Researcher: How does the starting minibinder sit on this universal stress protein from unclassified Methanomassiliicoccales?

Target: MTLDDLKPLKLLVAVDGSMGSVKAVQKAAELAKDAVAHEVVIIHVMEMREFPSLISDAYDESKEARAKAVLDDMTEVANSAGIEVKAVLLKGHPVQSVLDYADIFKPNMILVGSRGMNPAKNVILGSVSSAISKKAKCPVLIVRSD

Starting binder: SFSEEEKEEFKEEFKKIIKKKGLENIVTEKQVEELVFLVAYDTETPEDAIEFGEETLQKIKEKNQ

The predicted pose of the binder on its target:
Amino acid sequence: MTLDDLKPLKLLVAVDGSMGSVKAVQKAAELAKDAVAHEVVIIHVMEMREFPSLISDAYDESKEARAKAVLDDMTEVANSAGIEVKAVLLKGHPVQSVLDYADIFKPNMILVGSRGMNPAKNVILGSVSSAISKKAKCPVLIVRSD
Amino acid sequence: SFSEEEKEEFKEEFKKIIKKKGLENIVTEKQVEELVFLVAYDTETPEDAIEFGEETLQKIKEKNQ
């Protein structure tokens, strides 16, 4: 068997900076370290609006800076857990953007947190995580932040 | 979601920030209302809403320097 015969474990982690996202990245690191070879991509989706204006253009720049900070923070979580990752910022609809990226990357698994930022106290599974799990063509691991 | 009273507080805070940053002749009241709408949609706490709005106004200031 040669190195060319080894296929990497490909993991896609969708993050929003919440504790659920931190846990999802940490779980991805655990899985990746158990594999002979791995490729881990962390993505964050920045929602876009239809009508630009002076305020919306400046707001989008501020929003992009915050989104990049989320990715930097999640990359540091991954590095601290002992793996290197590729960080990708996407612009668009949160669910569809993740699914579109997955169609190209073809991950073995998508990891998501059970809930996003500041969830309602009576919500068990966030709408984005639920929709990804229902529509993905590969296994989805929903990581709890308990 | 934020109450109408909280949104009025955001509006007043953004007006103060606009004055402090010298943006009165650049950012209109309609645009302040737009900013209030955007931060209210994208944030969950008043502290984050104000911070996000201030970051936006700082970007506008930097573009006019």

Modeller: Its second and third helices lie against the target's Ile55, Ala58 and Tyr59, with salt bridges to the target's Glu61, Lys63 and Arg66. All structures and binding effects here are computed, not measured. Each step modifies the baseline, the best design so far.

Researcher: What about methionine in place of the binder's Ile26, tyrosine in place of Glu55 and phenylalanine in place of Thr56?

Modeller: Ile26 grazes target Leu54, Glu55 bonds to target Ser62 and Arg66, and Thr56 rests on target Ala58 and Tyr59. The combination is predicted to be harmful. No reliable pose emerges, perhaps because the rings crowd the interface.

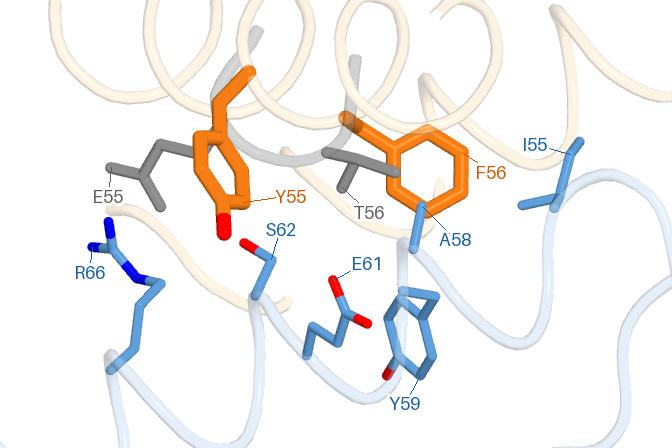
Phe56 and Tyr55 near target Ala58, Tyr59 and Arg66, with old side chains gray, new ones orange and target residues blue. Throughout, dashed lines are the polar contacts of just the one model drawn; a bond that most other predictions lack is treated as absent in the text.

Researcher: Histidine in place of Val39, with tyrosine in place of Phe52?

Modeller: Val39 skims target Tyr59, while Phe52 nestles among target Tyr59, Ser62, Lys63 and Arg66. This is expected to be a weaker binder. Its placement is uncertain, though added polar bulk may fit poorly here.

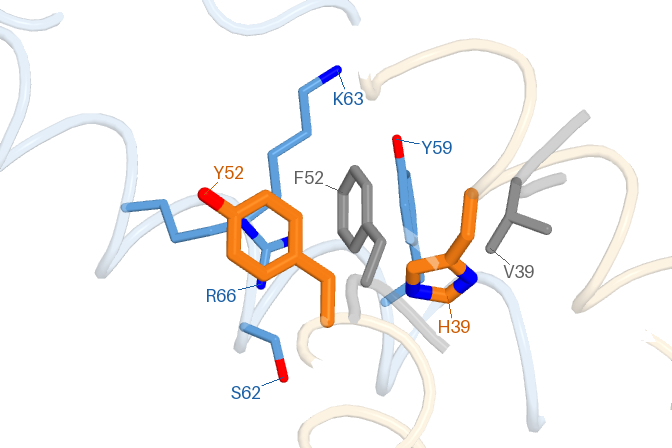
Tyr52 and His39 substitutions near target Tyr59 and Lys63.

Researcher: Tyrosine in place of Phe52 again, with glutamate in place of Leu38 and alanine in place of Glu51?

Modeller: Leu38 lies against target Arg49 and Tyr59, and Glu51 brushes target Arg66. These are predicted to destabilize the complex, leaving no dependable pose. The recurring Tyr52 is a suspect, but is not isolated.

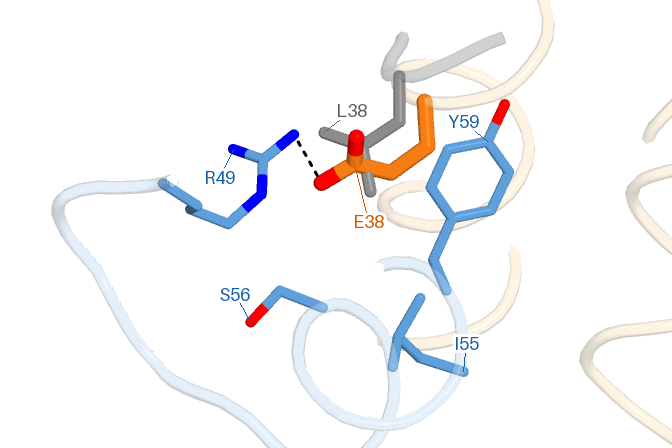
Glutamate replacing Leu38 near target Arg49 and Tyr59.

Researcher: Histidine in place of Leu38, and alanine in place of Glu44, which touches target Asn118?

Modeller: The pair is predicted to be helpful and enters the baseline. His38 keeps the backbone hydrogen bond to target Tyr59, meets target Phe51 and hydrogen-bonds to target Arg49, which the binder's Tyr41 and Asp42 now also engage. Ala44 makes little contact. A polar ring plausibly suits this partly charged, partly aromatic patch.

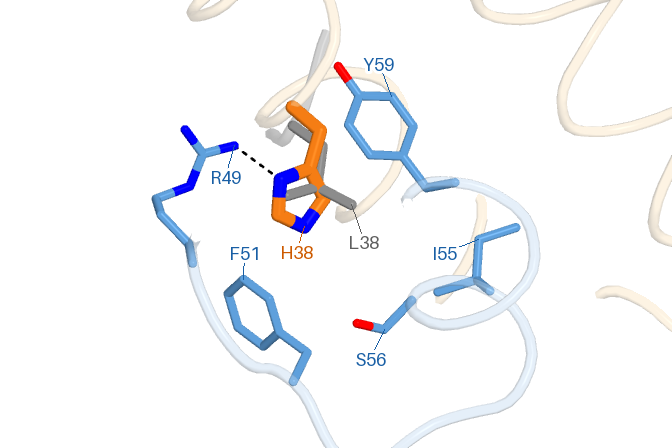
Histidine replacing Leu38 near target Arg49, Phe51 and Tyr59.

Researcher: Isoleucine in place of Phe10, valine in place of Thr56 and arginine in place of Lys59?

Modeller: Phe10 has no lasting target contact, Thr56 meets target Ala58 and Tyr59, and Lys59 lies along target Glu61 and Ser62. This is expected to be a stronger binder, so all three stay. Val56 offers the same partners a nonpolar surface, while Arg59 reaches target Ala58 and takes over hydrogen bonding to Ser62 from the binder's Glu55. Either could contribute.

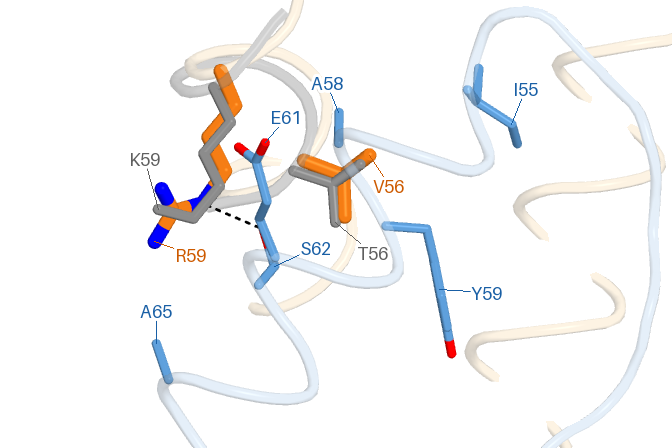
Arg59 and Val56 substitutions near target Ala58, Tyr59 and Ser62.

Researcher: Valine in place of His38, which contacts target Phe51 and Tyr59?

Modeller: That is predicted to be harmful. Valine touches both, but the backbone bond to Tyr59 disappears, as does the binder's Leu35 contact there. A short, branched residue may seat this helix less well.

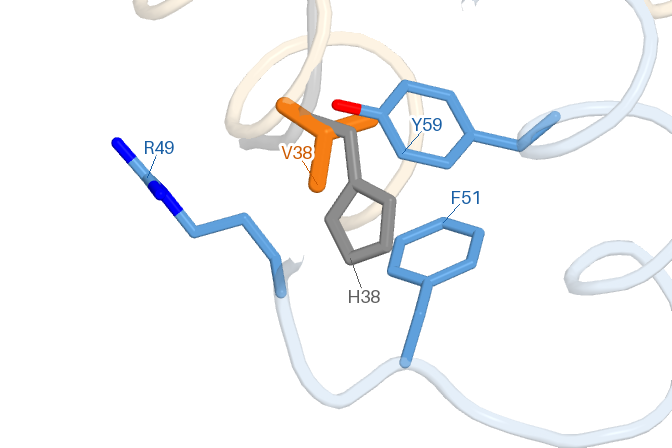
Valine replacing His38 near target Phe51 and Tyr59.

Researcher: Asparagine in place of Gln31, which leans on target Leu54 and Ile55?

Modeller: It is predicted to stabilize the complex and is carried forward. The shorter amide still touches Ile55 and adds nothing new, so the contacts leave the gain unexplained.

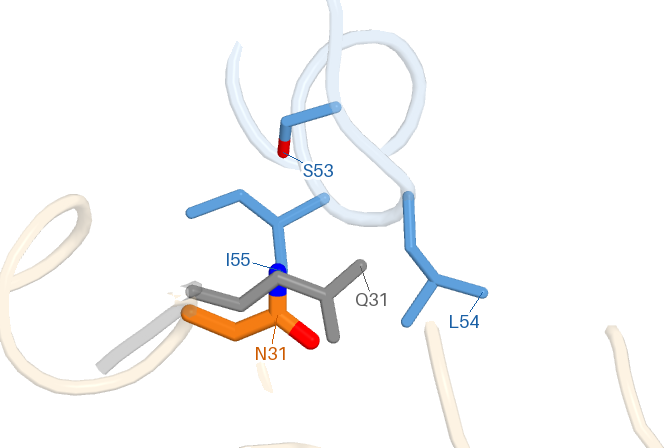
Asparagine replacing Gln31 near target Leu54 and Ile55.

Researcher: Tryptophan in place of Asp48, and tyrosine in place of both Val56 and Lys63?

Modeller: Asp48 pairs with target Arg66, Lys63 with target Glu61, and Val56 covers target Ala58 and Tyr59. Expect a much weaker binder. No trustworthy pose remains, plausibly because two salt bridges go and a ring crowds valine's spot.

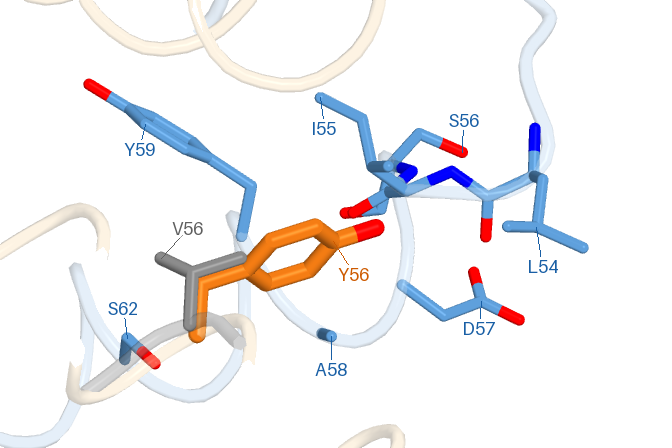
Tyrosine replacing Val56, overlaid on the baseline pose near target Ala58 and Tyr59.

Researcher: Glycine in place of Asn31, aspartate in place of Glu34 and valine in place of Leu35?

Modeller: Asn31 touches target Ile55, Glu34 hydrogen-bonds to target Ser53, and Leu35 spans target Ile55 and Tyr59. The set is predicted to be very harmful. The Ser53 bond goes, Gly31 scarcely reaches Ile55 and Val35 misses Tyr59. These residues are probably too short, and glycine may also loosen the helix.

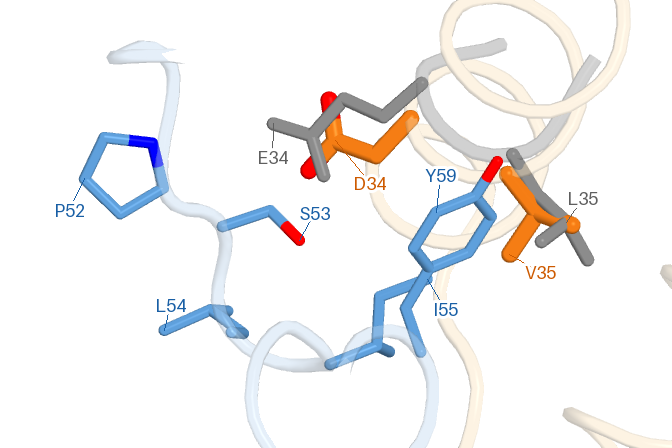
Asp34 and Val35 substitutions near target Ser53, Ile55 and Tyr59.

Researcher: Tyrosine in place of Arg59, which contacts target Ala58 and Glu61 and hydrogen-bonds to Ser62?

Modeller: This is predicted to destabilize the complex greatly. The ring keeps Ala58 and Glu61 but loses Ser62, and the binder's Val39 loses its backbone bond to target Tyr59. A flexible, positive chain likely suits the acidic neighbour better.

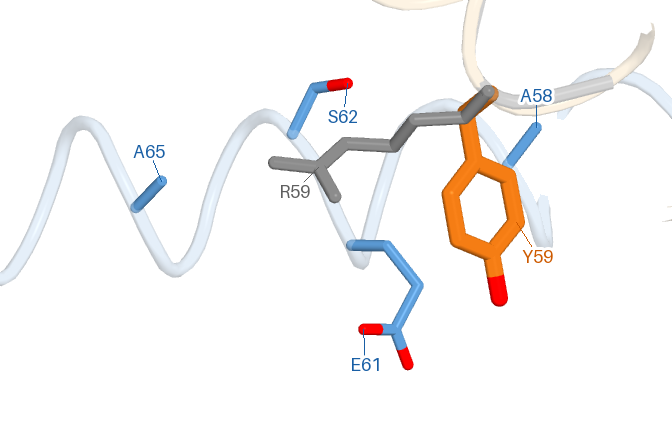
Tyrosine replacing Arg59 near target Glu61 and Ser62.

Researcher: Alanine in place of Val56, against target Ala58 and Tyr59?

Modeller: A far weaker binder is expected. Alanine reaches only Tyr59, and the binder's Val39 and Thr43 lose backbone bonds to the target. Removing two methyl groups probably leaves a gap.

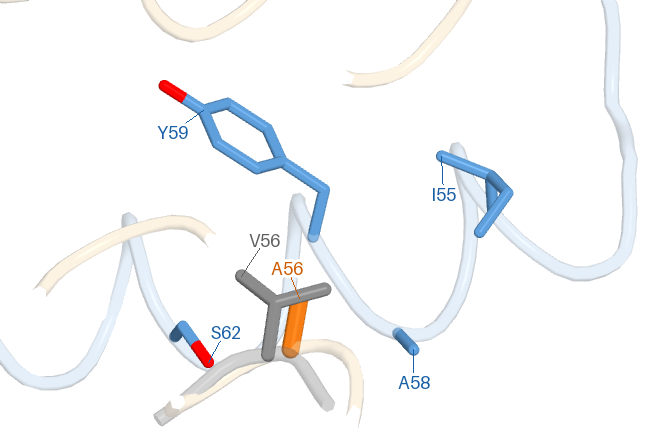
Alanine replacing Val56 near target Ala58 and Tyr59.

Researcher: Asparagine in place of Glu51, and valine in place of Glu55?

Modeller: Glu51 brushes target Arg66, and Glu55 forms a salt bridge with it. The pair is predicted to be very harmful. Neither replacement engages Arg66, and the binder's Asp42 loses its bridge to target Arg49. Removing two acids beside an arginine may be costly.

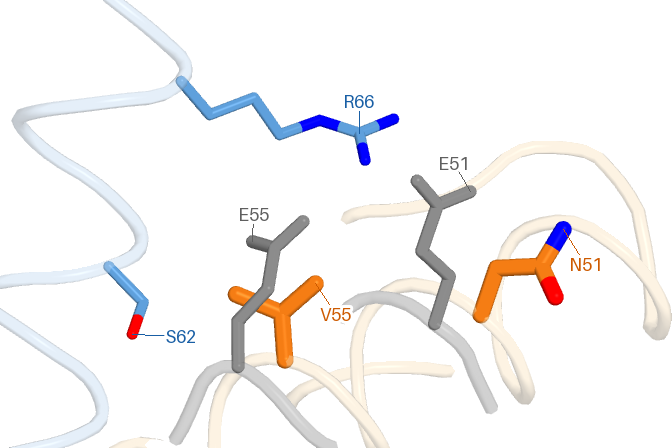
Val55 and Asn51 substitutions near target Ser62 and Arg66.

Researcher: Histidine in place of Ile26, lysine in place of Glu55 and arginine in place of Lys63?

Modeller: Ile26 now rests on target Leu54, Glu55 pairs with target Arg66, and Lys63 with target Glu61. These are predicted to destabilize the complex. Arg63 keeps its bridge, but His26 leaves Leu54, and Lys55 loses Arg66, which may repel it.

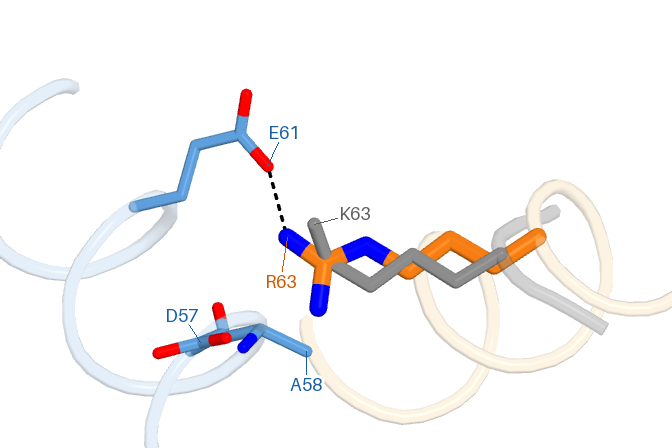
Arginine replacing Lys63 near target Asp57 and Glu61.

Researcher: Valine in place of Glu34, tryptophan in place of His38 and tyrosine in place of Ile60?

Modeller: Glu34 and His38 hydrogen-bond to target Ser53 and Arg49 respectively, and Ile60 meets target Ile55 and Ala58. The result is expected to be a weaker binder. Both bonds vanish, and Tyr60 trades Ala58 for target Leu54. Extra bulk apparently cannot make up for those losses.

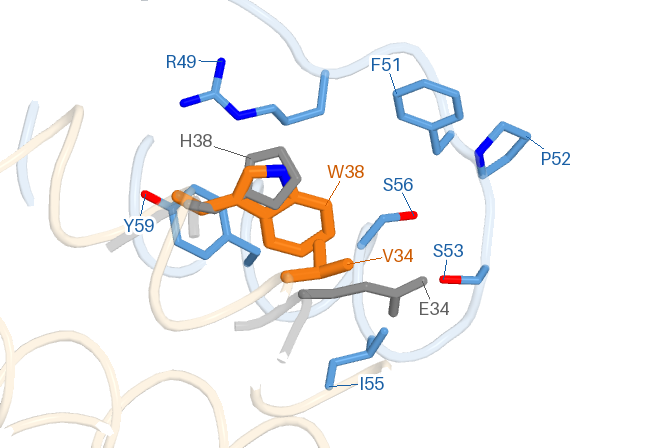
Trp38 and Val34 substitutions near target Arg49 and Ser53.

Researcher: Phenylalanine in place of Glu51, at the fringe of target Arg66?

Modeller: It is predicted to be harmful. The ring finds no real contact, and the binder's Val39 loses its backbone bond to target Tyr59. Glutamate's charge may help even from a distance.

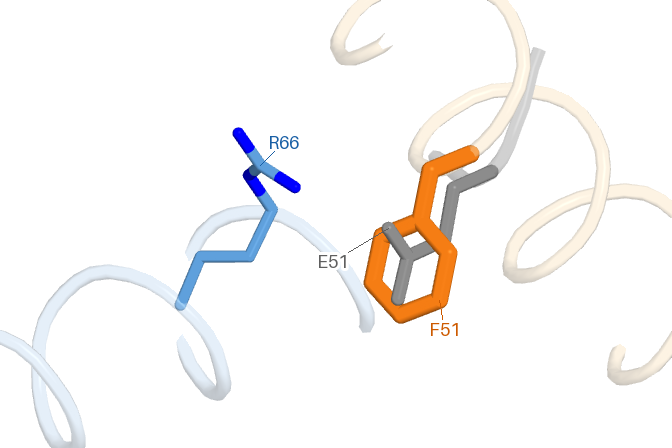
Phenylalanine replacing Glu51 near target Arg66.

Researcher: Arginine in place of both His38 and Glu55, with proline in place of Phe52?

Modeller: His38 bonds to target Arg49, Glu55 to target Arg66, and Phe52 lies between target Tyr59 and Arg66. This is predicted to destabilize the complex severely, with no credible pose. Proline may break the helix, and the new arginines would face like charges.

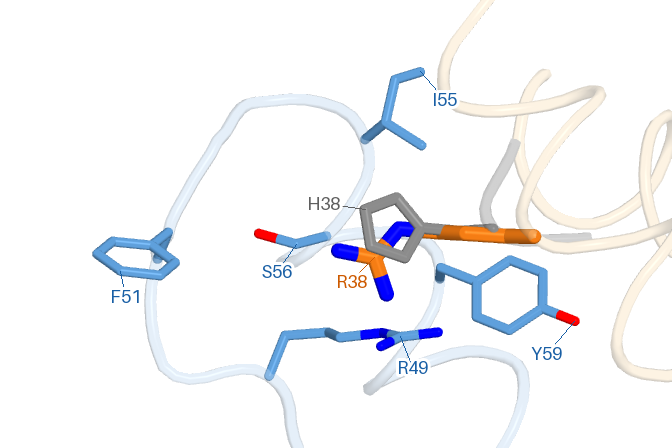
Arginine replacing His38 near target Arg49 and Tyr59.

Researcher: Valine in place of Ile26, isoleucine in place of Val27 and aspartate in place of Glu55?

Modeller: Ile26 contacts target Leu54, Val27 has no regular partner, and Glu55 pairs with target Arg66. This is expected to be a stronger binder and becomes the baseline. Both loop residues only graze the target, while Asp55 gives up the salt bridge and hydrogen-bonds to target Ser62 instead of the binder's Arg59 doing so. The contacts do not clearly explain the gain.

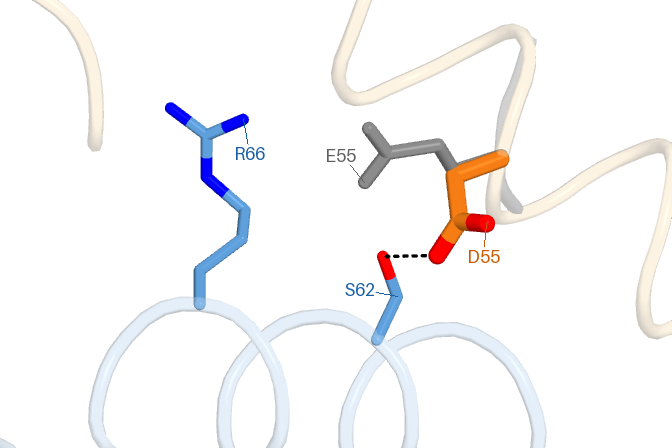
Aspartate replacing Glu55 near target Ser62 and Arg66.

Researcher: Histidine in place of Arg59, now lying along target Glu61 and Ser62?

Modeller: The substitution is predicted to be harmful. Histidine touches only target Ala58, probably lacking arginine's reach and charge.

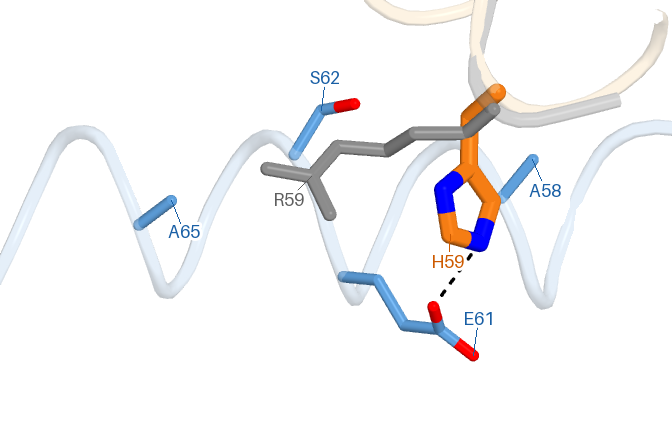
Histidine replacing Arg59 near target Ala58, Glu61 and Ser62.

Researcher: Which design comes out best?

Modeller: The baseline carrying Asp55, which is expected to be a much stronger binder than the start and has a confidently predicted interface.

Final binder: SFSEEEKEEIKEEFKKIIKKKGLENVITEKNVEELVFHVAYDTATPEDAIEFGEDVLQRIKEKNQ

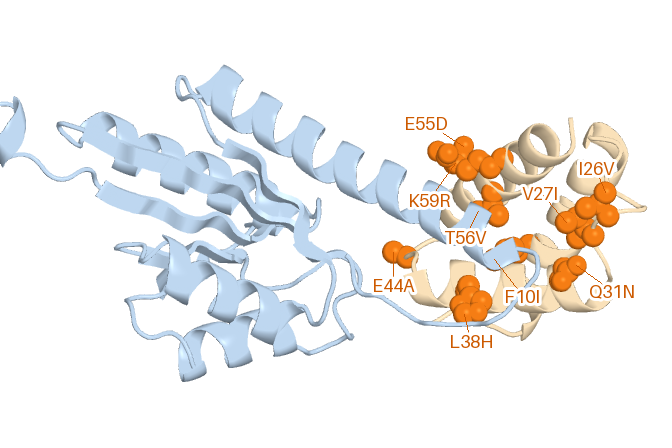
The final complex, with the target pale blue, the binder pale orange and changed side chains as orange spheres.

Researcher: What does this target want from a binder?

Modeller: The predictions favor a snug nonpolar centre over its Ile55, Ala58 and Tyr59, supplied by the binder's Leu35, Val39, Phe52, Val56 and Ile60. Valine suits position 56, where alanine appears too small and rings, tried only in combinations, seem too large.

Around that centre, they favor binder His38 and Asp42 toward target Arg49, Glu34 toward target Ser53, and asparagine at 31. Acids belong at binder positions 48, 51 and 55, near target Arg66 and Ser62, with long positive chains at 59 and 63 near target Glu61. They disfavor rings at binder position 59, loss of those acids, and shortening positions 31, 34 and 35 together, though several of these preferences rest on grouped substitutions.